# Reading a nanobody interface on a polyhydroxyalkanoic acid system protein

The nanobody covers a mixed surface on its target, a polyhydroxyalkanoic acid system protein from Planctomycetia. Hydrophobic side chains from helices and loops lie there beside several lysines and an aspartate.

Target sequence: MPKVSVHVAHDKQPDDALAIVQPALEKTVRDFQGRDLEVDWQDTRGTFSFKSMAFTIKGHVAIQDEAVVVDIDLPFAAMMFKEKAEKALKKNISRAFEQA

Starting nanobody: QVQLVESGGGLAKPGGSLRLSCVATGTTISPYVMGWYRQAPGKDRELVAEIASSGATNYADSVKGRFTISRDDAKNAVYLQMSDLKSEDTAVYYCNIYIPSGDDDDPKVDSYWGQGTRVTVSS

Numbering runs sequentially along each chain, without an antibody scheme. The binder's CDR3 loop makes most of the starting contacts, reaching target D31 to Q33, M53, F81 and the helix from K84 to K91, while CDR2 touches target A54. All structures and binding outcomes here are computed, not measured.

Every substitution is in the binder, and each mutant is built on and compared with the running best, initially the starting nanobody.

## 1. Positions 100 and 104

P to D at position 100, with D to Y at position 104, comes out behind in the prediction. In CDR3, P100 rests against target F81 and K84, while D104 only grazes target K87. The mutant has no reliable modelled pose. Trading a rigid ring for a charge beside a phenylalanine may be costly, but either substitution could be responsible.

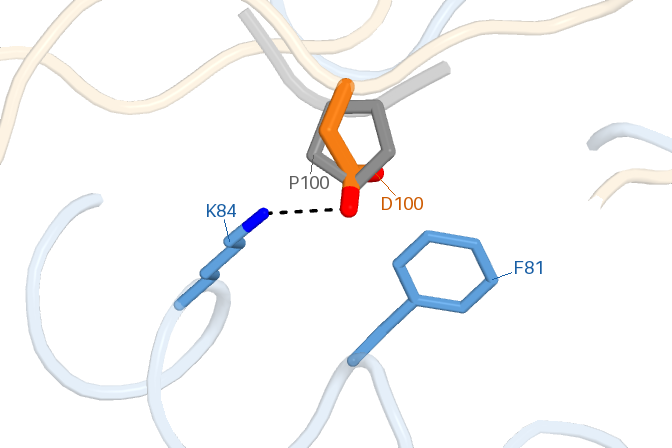
P to D at position 100 near target F81 and K84, with the old side chain gray, the new one orange and target residues blue. In every panel, a dashed line is a polar contact in that particular model; the text counts only contacts that most of the models share.

## 2. Positions 50 and 109

E to Q at position 50 and V to P at position 109 are together predicted to be damaging. Binder E50, in CDR2, touches target A54. Binder V109 lies against target F32, Q33, M53 and F81, and its backbone hydrogen-bonds to D31 and Q33. Proline lacks a backbone NH and could disrupt that bonding, though the mutant yields no dependable pose to check.

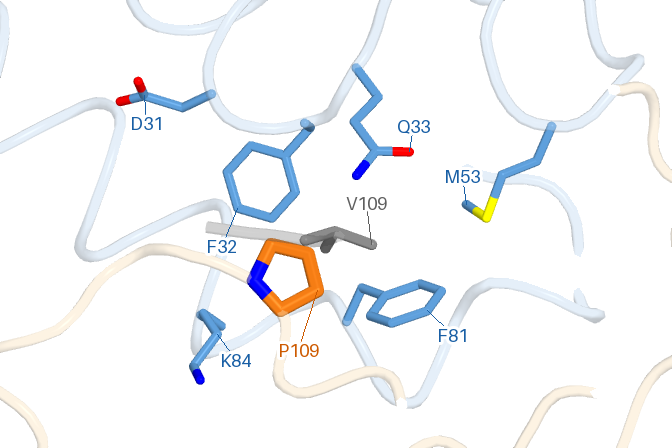
V to P at position 109, with target D31, F32, Q33, M53, F81 and K84.

## 3. Positions 98 and 106

With Y to R at position 98 and D to N at position 106, the mutant falls behind in the prediction. In CDR3, Y98 leans on target M53, and D106 forms salt bridges with target K27 and K91, although it sits near the like-charged D31. The pair removes both an aromatic ring and a negative charge, and the resulting pose is too uncertain to separate their effects.

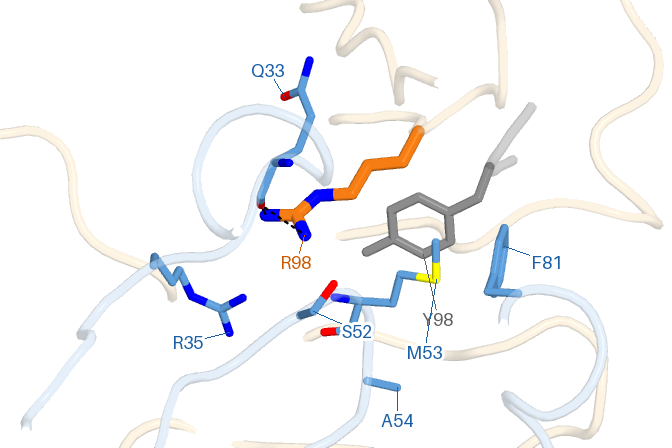
Y to R at position 98, with target Q33, R35, S52, M53, A54 and F81.

## 4. Position 106

D to W at position 106 is predicted to be damaging on its own. Tryptophan cannot keep the salt bridges to target K27 and K91, and no convincing pose emerges. A bulky ring probably fits poorly among these charged neighbours.

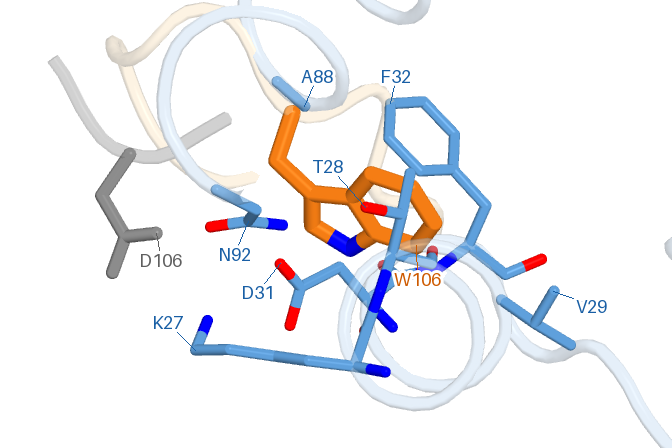
D to W at position 106, laid onto the earlier pose, with target K27, T28, V29, D31, F32, A88 and N92.

## 5. Position 50

E to L at position 50 comes out behind in the prediction. Leucine might seem a natural partner for target A54, yet the mutant cannot be placed with confidence. The glutamate's polar end may matter in a way its packing contact does not reveal.

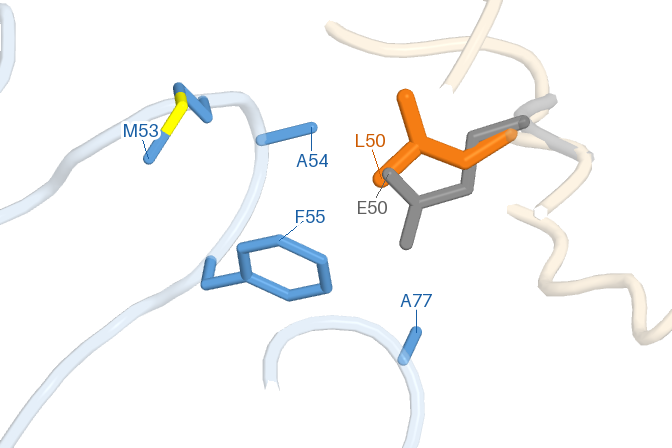
E to L at position 50, laid onto the earlier pose, with target M53, A54, F55 and A77.

## 6. Position 111

S to P at position 111 is predicted to be advantageous, and this mutant becomes the running best. Both side chains touch target Q33, and a new contact appears elsewhere, between binder A52 and target F55. Proline restricts the backbone, so it may steady the end of CDR3.

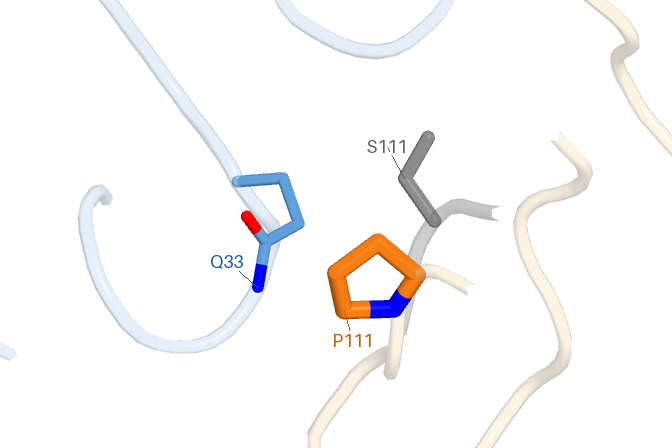
S to P at position 111, beside target Q33.

## 7. Positions 105 and 109

Combining D to R at position 105 with V to A at position 109 puts the mutant far behind in the prediction. In CDR3, D105 makes salt bridges with target K91 and R95, plus a backbone hydrogen bond to K91. Arginine reverses that charge, while alanine shrinks the side chain lying against target F32, M53 and F81. Either could explain why no trustworthy pose remains.

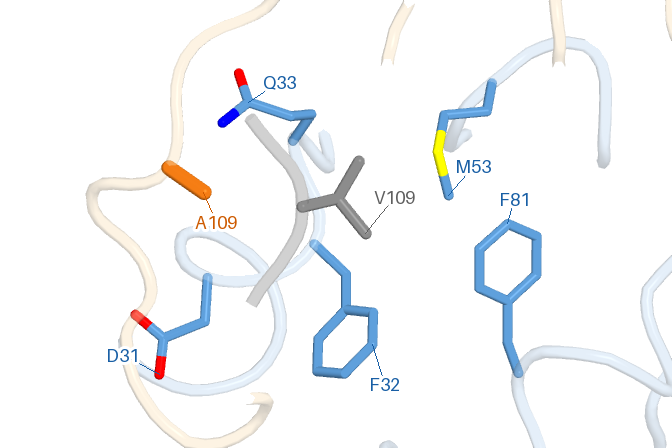
V to A at position 109, laid onto the earlier pose, with target D31, F32, Q33, M53 and F81.

## 8. Positions 33 and 101

V to L at position 33, with S to W at position 101, is predicted to be severely damaging. Binder V33, in CDR1, sits against target M53 and F55, and S101, in CDR3, brushes target K84. Both replacements are larger, so crowding is plausible, but the pose is too uncertain to confirm it.

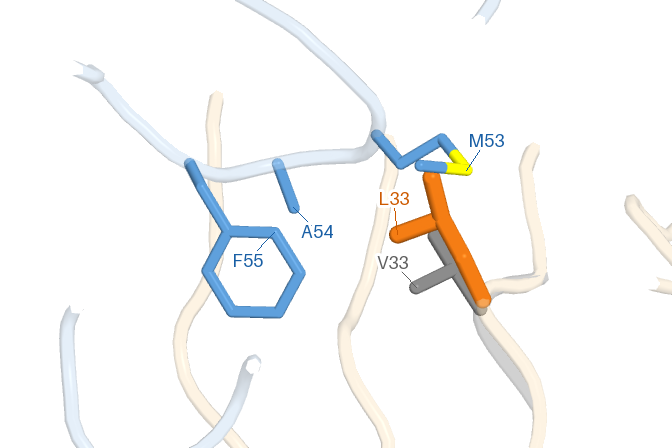
V to L at position 33, laid onto the earlier pose, with target M53, A54 and F55.

## 9. Position 58

N to D at position 58 comes out ahead in the prediction and is carried forward. This CDR2 residue keeps its contact with target A54 and gains salt bridges to target R35 and K51. Adding charge with little change of shape appears to suit this basic patch, even though binder D105 loses its backbone hydrogen bond to target K91.

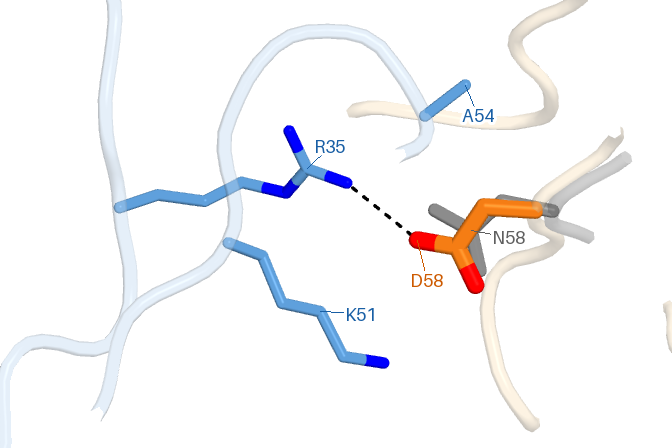
N to D at position 58, with target R35, K51 and A54.

## 10. Positions 54 and 103

S to D at position 54 and D to S at position 103 together land behind in the prediction. In CDR2, position 54 goes from grazing target A77 to resting on it, while position 103, in CDR3, has no lasting target contact either way. Binder E50 gains a hydrogen bond to the backbone of target M53. The contacts do not explain the loss, though a charge against alanine may be unfavorable.

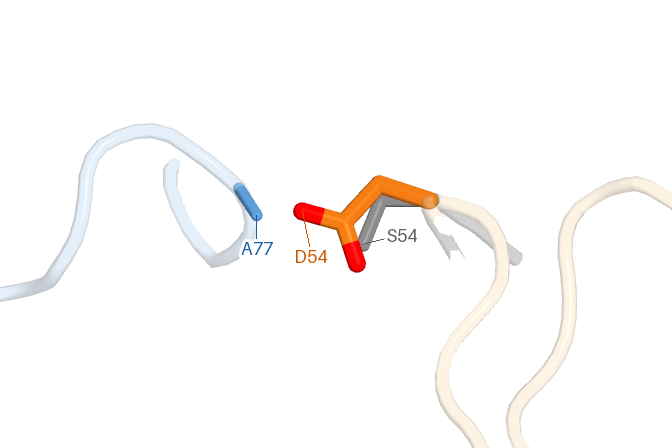
S to D at position 54, beside target A77.

## 11. Positions 98 and 111

The prediction places Y to R at position 98, with P to F at position 111, far behind. Binder Y98 now touches target Q33 as well as M53, and binder P111 also meets Q33. The mutant has no credible pose. Both mutants carrying R98 lose ground, which hints that the tyrosine matters, but this one also gives up the helpful proline.

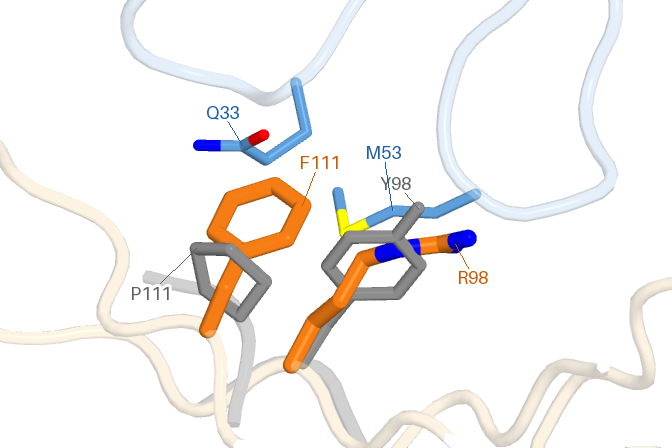
Y to R at position 98 and P to F at position 111, laid onto the earlier pose, with target Q33 and M53.

## 12. Position 106

D to N at position 106, now alone, is predicted to be tolerated, with essentially no change, so the running best keeps D106. Asparagine gives up the salt bridge to target K91, avoids repulsion from target D31 and hydrogen-bonds to target R95. Binder D104 and D105 gain salt bridges to target K87 and K91 respectively, perhaps compensating. This casts suspicion on R98 in mutant 3, although the background differs.

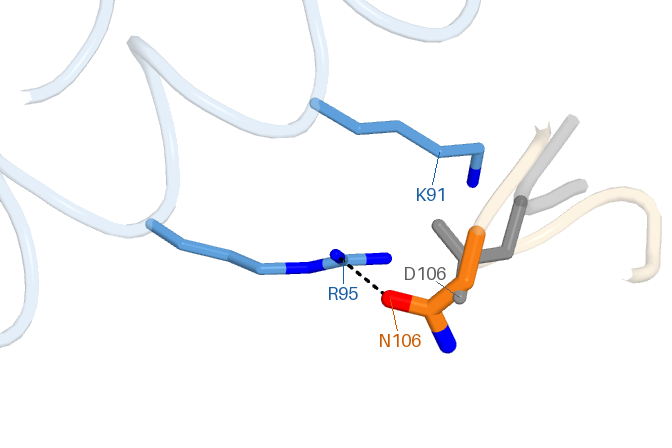
D to N at position 106, with target K91 and R95.

## 13. Positions 54 and 56

S to V at position 54, with A to T at position 56, is predicted to be advantageous, and both enter the running best. Valine, like serine, only skims target A77. Position 56 moves from slight contact with target A54 to lying against F55. Elsewhere, binder S101 and D105 gain backbone hydrogen bonds to target K84 and K91, and binder D106 no longer sits close to target D31. Fuller CDR2 packing may help, but neither substitution is tested alone.

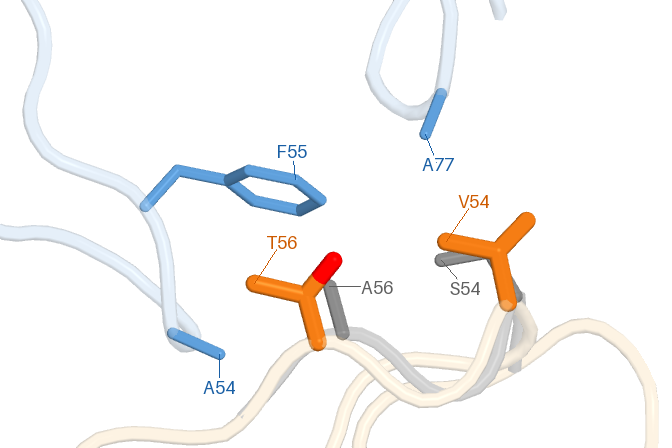
A to T at position 56 and S to V at position 54, with target A54, F55 and A77.

## 14. Position 100

P to N at position 100 comes out far behind in the prediction. Proline here touches target K84, whereas asparagine touches both F81 and K84 and hydrogen-bonds to K84. More contacts need not mean a better design. The proline may hold CDR3 in shape, which would also fit mutant 1.

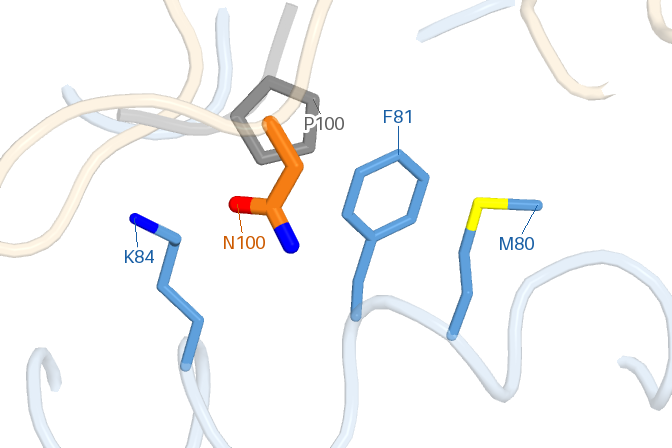
P to N at position 100, with target M80, F81 and K84.

## 15. Positions 33 and 105

V to A at position 33, with D to R at position 105, comes out far ahead in the prediction and becomes the running best. Alanine still touches target M53, and arginine keeps the backbone hydrogen bond to target K91, so the contacts leave the gain unexplained and neither substitution can claim it. R105 is evidently acceptable here, which suggests that A109 hurt mutant 7, albeit in another background.

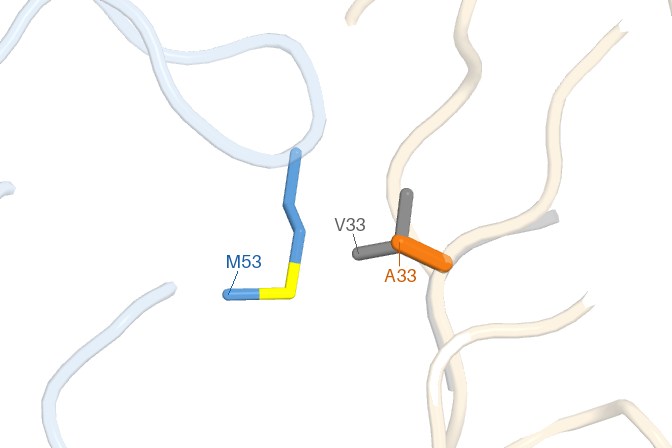
V to A at position 33, beside target M53.

## 16. Positions 50 and 57

E to D at position 50, with T to S at position 57, is predicted to be damaging. Binder E50 by now forms a salt bridge with target R35 and hydrogen-bonds to the backbone of target M53 and A54. The shorter aspartate keeps the packing but, of those bonds, only the one to A54. Position 57 hardly meets target A54 in either form, so lost reach at position 50 is the likelier cause.

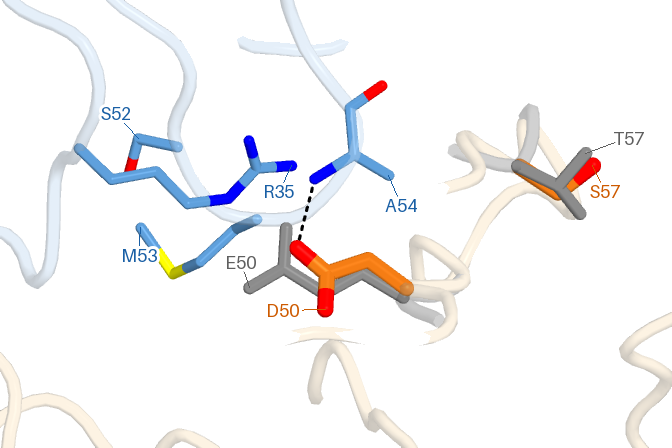
E to D at position 50 and T to S at position 57, with target R35, S52, M53 and A54.

## What the target wants

Mutant 15 is the overall best, far ahead of the start in the prediction and with a confidently modelled interface. It carries A33, V54, T56, D58, R105 and P111.

Final nanobody: QVQLVESGGGLAKPGGSLRLSCVATGTTISPYAMGWYRQAPGKDRELVAEIASVGTTDYADSVKGRFTISRDDAKNAVYLQMSDLKSEDTAVYYCNIYIPSGDDRDPKVDPYWGQGTRVTVSS

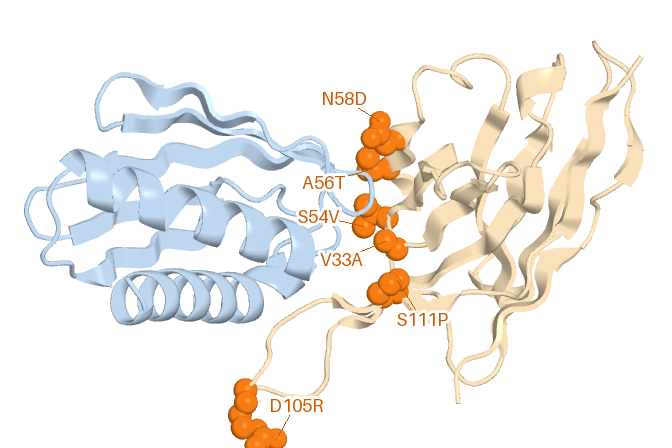
The whole final complex, with the target pale blue, the binder pale orange and side chains that differ from the start as orange spheres.

In CDR2, the predictions favor acidic residues facing target R35 and K51: aspartate at binder position 58, and glutamate at 50, long enough to reach both R35 and the target backbone. As a pair, binder V54 and T56 suit target A77 and F55.

In CDR3, they favor prolines at 100 and 111, and support keeping V109 against target F32, M53 and F81, with its backbone free to bond to D31. Binder Y98 on target M53 also looks worth keeping, though it and V109 are only changed in pairs. Position 106 accepts aspartate or asparagine, and a small A33 in CDR1 does well together with R105.

The predictions argue against tryptophan at 106, leucine at 50 and asparagine at 100. With less certainty, they also disfavor shortening E50, placing arginine at 98, replacing V109 with alanine or proline, and enlarging positions 33 and 101 together.